# Substitutions in a minibinder against a bacterial YdhG-like protein

The target is a bacterial YdhG-like domain-containing protein, possibly represented here by a single domain. Its binding site combines aromatic and aliphatic side chains on strands, a loop and a helix with numerous lysines and arginines.

Target sequence: MEVSQLYEAKTTGTKRTTTPAKANKPKTHNDYLAAVTEDKRAALQKLRKAIKAAAPKAEECISYQLPAFRLNGKFLVAYGPGANHCGFYPGSVGQAFKKELKGYDTSKGTVRFSADKPLPAVLVRKLVRLRIEEKG

Starting binder, a three-helix design of 71 residues: QNFSEKERDINETALLYFVIQFYEGVDLKTVKKEILAQAKEEGASERAIKSINQDMDDLYLMLAQEEAKNQ

Structure prediction before any mutation:
Amino acid sequence: MEVSQLYEAKTTGTKRTTTPAKANKPKTHNDYLAAVTEDKRAALQKLRKAIKAAAPKAEECISYQLPAFRLNGKFLVAYGPGANHCGFYPGSVGQAFKKELKGYDTSKGTVRFSADKPLPAVLVRKLVRLRIEEKG
Amino acid sequence: QNFSEKERDINETALLYFVIQFYEGVDLKTVKKEILAQAKEEGASERAIKSINQDMDDLYLMLAQEEAKNQ
Repeated sequence: MEVSQLYEAKTTGTKRTTTPAKANKPKTHNDYLAAVTEDKRAALQKLRKAIKAAAPKAEECISYQLPAFRLNGKFLVAYGPGANHCGFYPGSVGQAFKKELKGYDTSKGTVRFSADKPLPAVLVRKLVRLRIEEKG
Repeated sequence: QNFSEKERDINETALLYFVIQFYEGVDLKTVKKEILAQAKEEGASERAIKSINQDMDDLYLMLAQEEAKNQ
């Protein structure tokens, strides 16, 4: 028996289980955002717009029930709400911008921000453009 | 040893989703099963599925250790 298969759920935040696929499986970013609370929706729409501006050729899609962007068929970035925050998921490129991301909660592949402190569009552009370079 | 471009994409998105769910505090045993099922639906080979499974286990240990250091 591999010990690594025995996971312990974190107790530092609100526990939730994964939801079965039903009426809450949006197929577009608009449908996804319609179900998000108003404050988070406004912040995520701002983020979505900044991503589109930085990657105009990227296609919107839903990946693992997250609003995401693909460029030339490859995963680029994603975003979404969390229980107590908004998330931007640009992959490991966030490590290159530690200074600019000071004041945001960052971890492996994720940048978390509150709805009332959205990421500046110029920073989103930098993250997306480096991500595009990384994907080659 | 090498995976197709599609299988590498599947792996990347699977691991990203796993990290997101780790920080949300959800039941990762259930999430892991869902991720592997989705990867199979997207066309990942059995070898790729095994690799994704191992990567999630390794990632869990790394994330848990990192969180313990940060309180």

All structures and binding effects described here are computed; none is measured. Each candidate is built on and compared with the baseline, the best design so far.

## 1. Tyr23 to Asn, Val26 to Asn, Lys29 to Phe

Binder Tyr23 rests against target Ser107 and Arg112, Val26 grazes target Arg16, and Lys29 lies against target Tyr7. Together, the substitutions lower predicted affinity. No reliable pose emerges. Losing the ring at position 23 may contribute, but that change is not isolated.

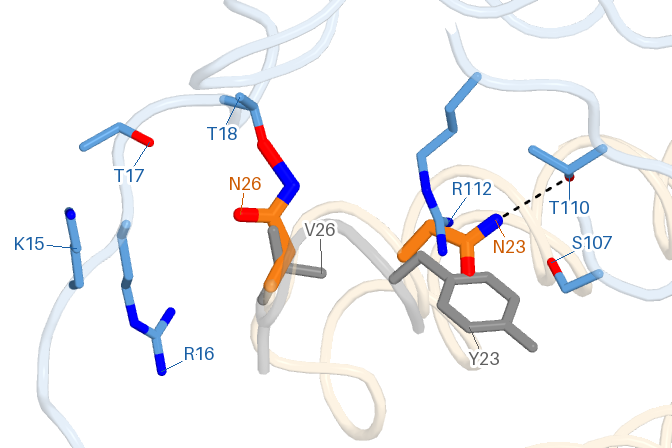
Tyr23 to Asn and Val26 to Asn near target Arg16, Ser107 and Arg112, with old side chains gray, new ones orange and target residues blue. The close-ups each come from a single predicted structure, whose polar contacts are dashed; a bond that most other predictions lack is treated as absent in the text.

## 2. Gly25 to Trp

Gly25, in the binder loop after helix 1, brushes target Lys10, Thr14, Lys15 and Arg16. Swapped into the baseline, tryptophan severely impairs modelled binding. The binder's placement becomes uncertain; the turn may need glycine's small size or backbone freedom.

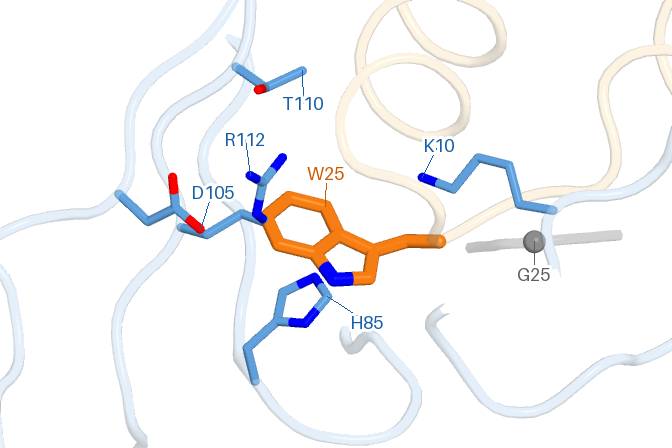
Gly25 to Trp, overlaid on the earlier pose, near target Lys10, His85 and Arg112.

## 3. Asp27 to Thr

Binder Asp27, in the same loop, makes marginal contact with target Arg16. The threonine variant loses much predicted affinity. It has no dependable pose, and so light a contact does not explain the loss, although aspartate might stabilize the start of helix 2.

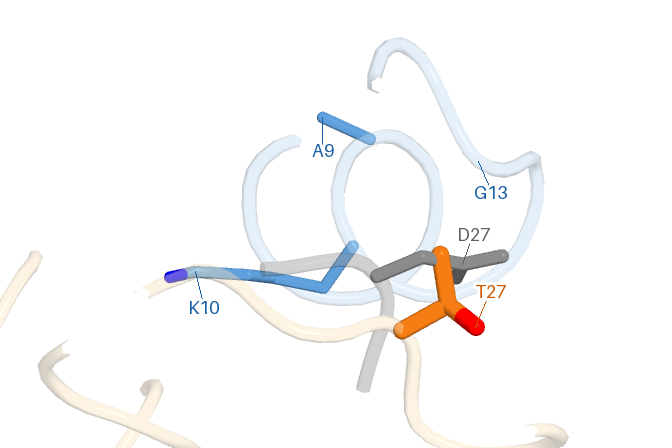
Asp27 to Thr near target Ala9, Lys10 and Gly13.

## 4. Val26 to Glu

Binder Val26 only skims target Arg16. Glutamate here lowers computed affinity. The complex is poorly defined, so there is no evidence that the new acid pairs with the arginine.

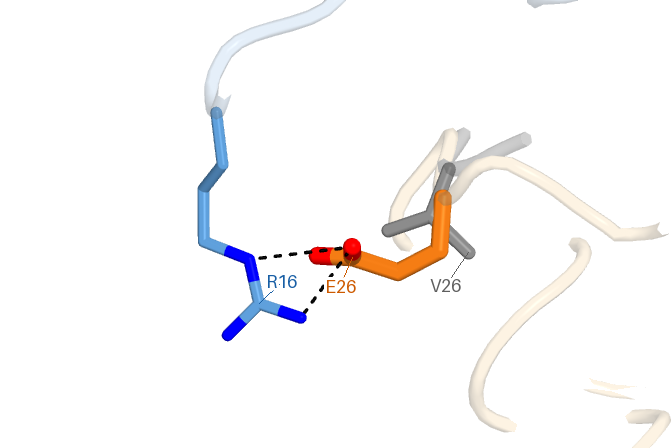
Val26 to Glu beside target Arg16.

## 5. Lys29 to Met, Glu34 to Lys, Leu59 to Gly

On binder helix 2, Lys29 meets target Tyr7 and Glu34 has no steady partner; on helix 3, Leu59 meets target Lys108. Introduced together, these substitutions impair predicted binding. The docking is unresolved. Glycine could weaken helix 3, though the other changes may matter too.

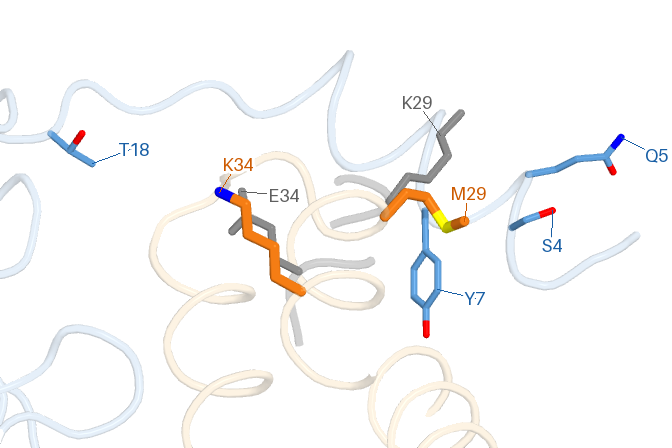
Lys29 to Met and Glu34 to Lys, with target Ser4, Gln5, Tyr7 and Thr18.

## 6. Tyr17 to Thr

Tyr17, on binder helix 1, sits against target Tyr64 and Leu66. The threonine variant suffers a large loss of predicted affinity. It cannot be placed reliably, probably because a short side chain cannot cover the hydrophobic surface that the ring spans.

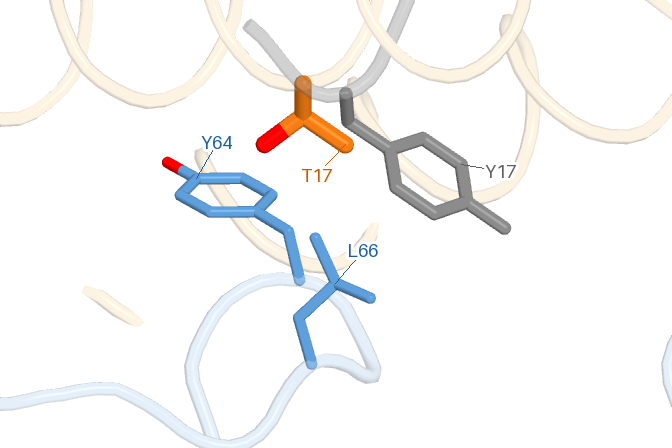
Tyr17 to Thr beside target Tyr64 and Leu66.

## 7. Glu24 to Lys, Asp57 to His, Glu67 to His

Binder Glu24 touches target Gly82 and hydrogen-bonds to target His85 and the Ala83 backbone. Binder Asp57 hydrogen-bonds to target Tyr7, and Glu67 forms a salt bridge with target Lys10. The substitutions sharply lower expected affinity. No clear binding mode remains. Removing three acids plausibly suits this basic site poorly.

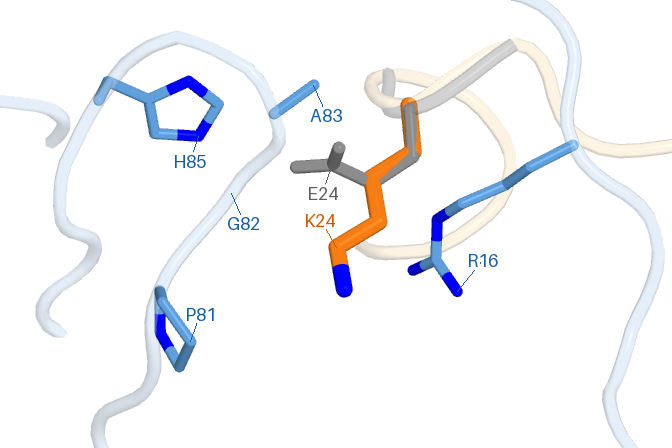
Glu24 to Lys, overlaid on the earlier pose, near target Gly82, Ala83 and His85.

## 8. Asp9 to Glu, Leu28 to Trp, Leu59 to Trp

Binder Asp9 pairs with target Arg70 and hydrogen-bonds to the target's Phe75 backbone; Leu28 and Leu59 contact target Tyr7 and Lys108, respectively. Placed in the baseline, the substitutions greatly impair computed binding. The new contacts are uncertain. All three side chains grow, so crowding is possible.

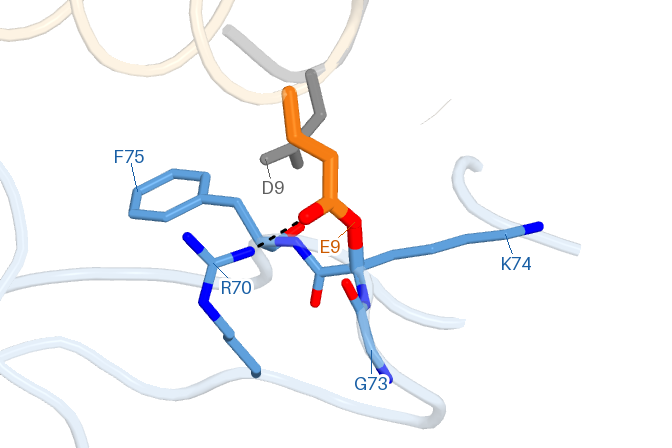
Asp9 to Glu near target Arg70, Lys74 and Phe75.

## 9. Ile20 to Leu, Glu24 to Tyr, Thr30 to Asn

Binder Ile20 leans on target Tyr89, Glu24 engages the target's Gly82–His85 loop, and Thr30 grazes target Thr18. This variant is predicted to lose substantial affinity. Its pose is unreliable. Disrupting the Glu24 hydrogen bonds is one possible cause.

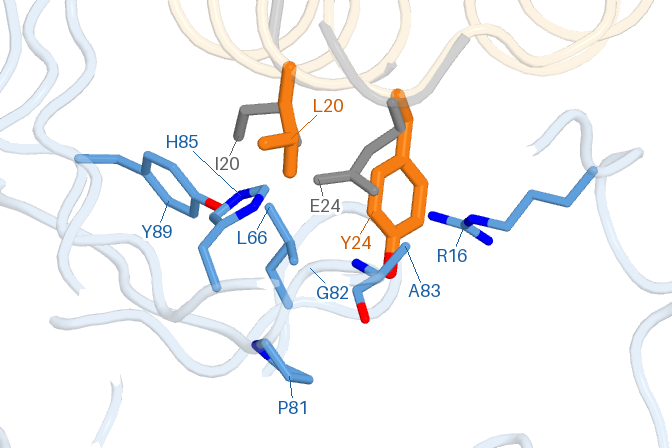
Glu24 to Tyr and Ile20 to Leu, overlaid on the earlier pose, near target Ala83, His85 and Tyr89.

## 10. Leu16 to Asp, Met62 to Ala, Glu67 to Asp

Binder Leu16 nestles against target Phe75 and Tyr89, Met62 contacts target Lys108, and Glu67 pairs with target Lys10. The combination lowers modelled affinity. No trustworthy complex results. Burying a charge against aromatic rings is probably costly, though it is not tested alone.

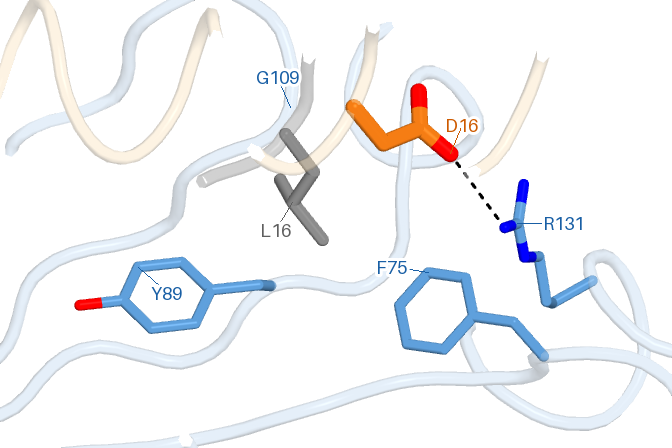
Leu16 to Asp near target Phe75, Tyr89 and Arg131.

## 11. Glu5 to Asp, Asp9 to Asn, Glu24 to Asp

Binder Glu5 and Asp9 form salt bridges with target Lys74 and Arg70, while Glu24 reaches target Ala83 and His85. Swapped in together, the substitutions strongly impair predicted binding. The geometry is undetermined; shortened acids may miss their partners, and asparagine cannot form a salt bridge. The starting design remains the baseline.

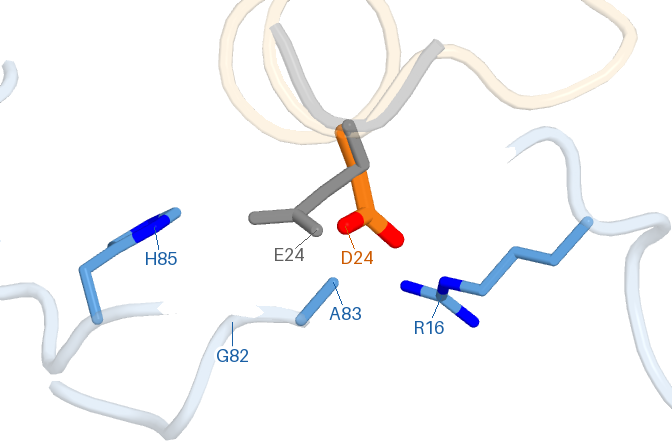
Glu24 to Asp, overlaid on the earlier pose, near target Gly82, Ala83 and His85.

## 12. Thr13 to Val

Thr13, on binder helix 1, lies against target Tyr64 and Phe75. The valine variant gains a great deal of predicted affinity and becomes the baseline. Valine touches the same two rings. It keeps threonine's branched shape but replaces the hydroxyl with a methyl, which likely avoids the cost of stripping water from a polar group.

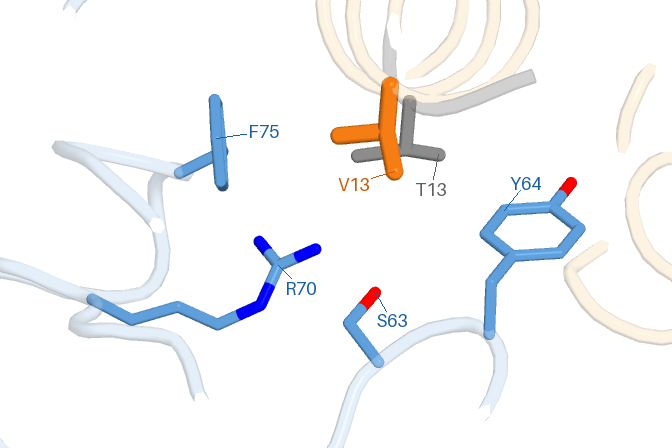
Thr13 to Val beside target Tyr64 and Phe75.

## 13. Val26 to Lys

In the new baseline, binder Val26 lightly touches target Thr11. Lysine lowers predicted affinity. It finds no lasting target contact. Since both charges fare poorly here, valine may help shape the binder's own loop.

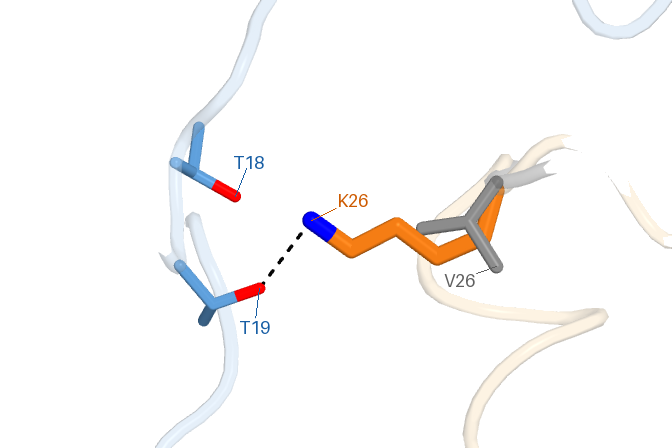
Val26 to Lys near target Thr18 and Thr19.

## 14. Leu16 to Ser

Binder Leu16 covers target Phe75 and Tyr89. Introduced into the baseline, serine severely impairs computed binding. The binder has no well-defined position. This single substitution suggests that the two rings need a sizeable nonpolar partner.

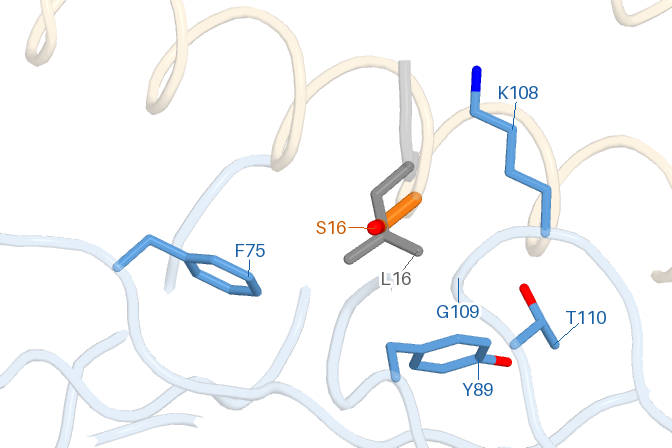
Leu16 to Ser near target Phe75, Tyr89 and Gly109.

## 15. Glu5 to Asp, Val13 to Thr, Leu16 to Ile

Binder Glu5 pairs with target Lys74, while Val13 and Leu16 together contact target Tyr64, Phe75 and Tyr89. The variant loses much of its expected affinity. Its contacts cannot be assigned. Restoring Thr13 probably contributes, so isoleucine and the shorter acid cannot be judged separately.

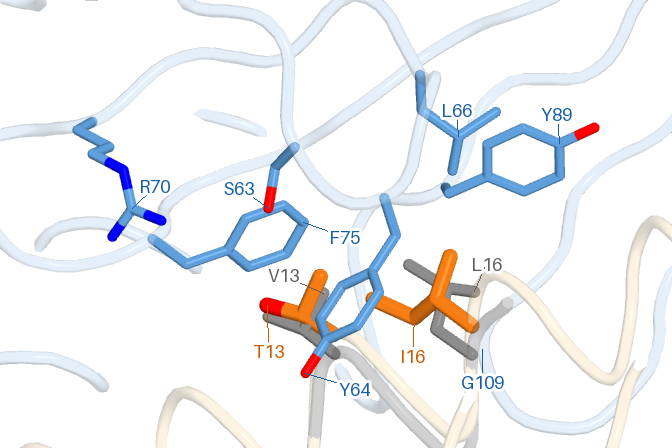
Leu16 to Ile and Val13 to Thr near target Tyr64, Phe75 and Tyr89.

## 16. Asp9 to Glu

Binder Asp9 links target Arg70 and the target's Phe75 backbone. Lengthening it lowers modelled affinity. Glutamate keeps both interactions and also presses against Phe75. Elsewhere, binder Leu61 gains contact with target Val3, while binder Glu5 loses its packing against target Lys74. The extra methylene may shift the binder, but the contacts do not clearly explain the loss.

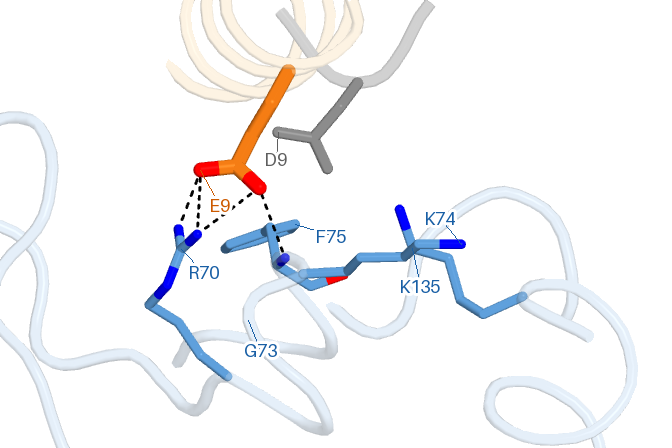
Asp9 to Glu near target Arg70, Lys74, Phe75 and Lys135.

## 17. Gln1 to Ser, Tyr23 to Trp, Met62 to Glu

Binder Gln1 has no steady partner. Tyr23 hydrogen-bonds to target Ser107 and rests against it and target Arg112; Met62 lies along target Lys108. Swapped into the baseline, the substitutions boost predicted binding, and all three are carried forward.

Ser1 remains free, Trp23 keeps tyrosine's contacts, and Glu62 forms a salt bridge with target Lys108. Binder Leu16 now also reaches target Gly109, and binder Glu66 hydrogen-bonds to target Ser107. The charge pair and the larger ring may each help, but neither is isolated.

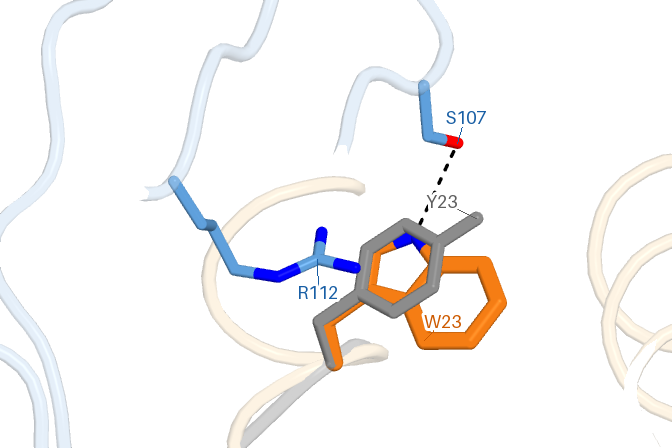
Tyr23 to Trp beside target Ser107 and Arg112.

## 18. Glu66 to Ser

Glu66, on binder helix 3, hydrogen-bonds to target Ser107. The serine variant loses predicted affinity and is not retained. Ser66 makes no persistent contact, probably because it is too short, and binder Leu16 no longer touches target Gly109.

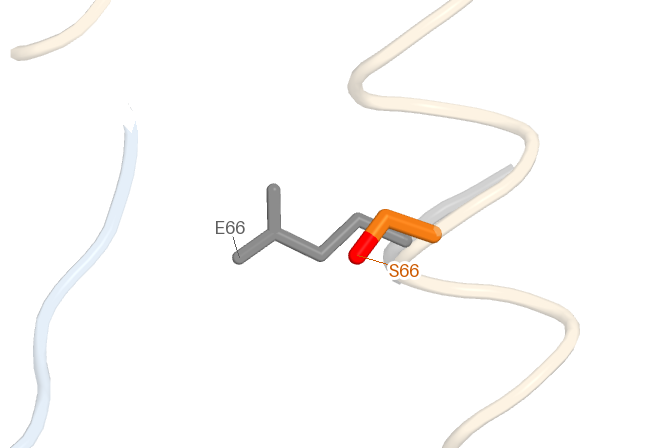
Glu66 to Ser, with the old binder overlaid on the new pose and no target residue close enough to draw.

## The best design and what the target favors

Candidate 17 is the best overall, with far stronger predicted binding than the start and a confidently modelled interface. It carries Gln1 to Ser, Thr13 to Val, Tyr23 to Trp and Met62 to Glu.

Final sequence: SNFSEKERDINEVALLYFVIQFWEGVDLKTVKKEILAQAKEEGASERAIKSINQDMDDLYLELAQEEAKNQ

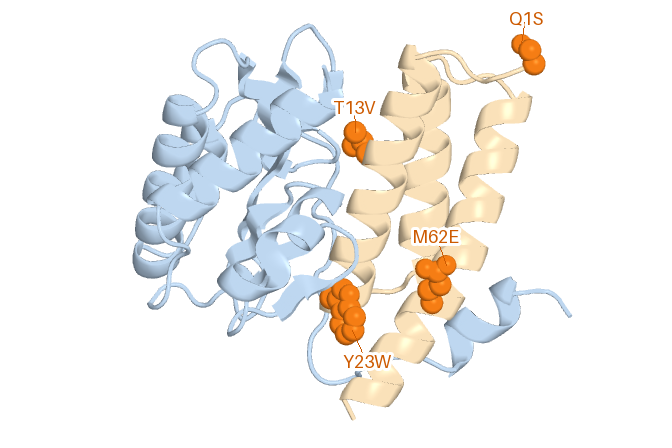
The final complex, with the target pale blue, the binder pale orange and side chains that differ from the start as orange spheres.

The predictions favor a hydrophobic face on binder helix 1 against target Tyr64, Leu66, Phe75 and Tyr89. Single substitutions support valine at 13, leucine at 16 and tyrosine at 17 over small polar residues. Ile20 completes this face, and an aromatic residue at 23 meets target Ser107 and Arg112.

Around that core, the favored design sets acids against target bases: Glu5 with Lys74, Asp9 with Arg70, Glu12 with Arg131 and Lys135, Glu62 with Lys108, and Glu67 with Lys10. Reach appears to matter, since position 9 prefers aspartate to glutamate and position 66 prefers glutamate to serine. Keeping the hydrogen-bonding binder Glu24 also looks favorable, although that evidence comes only from combined substitutions.

The predictions disfavor polar groups in the hydrophobic face and changes to the binder's Gly25–Asp27 loop, where every substitution tried weakens modelled binding despite the loop's slight contact with the target.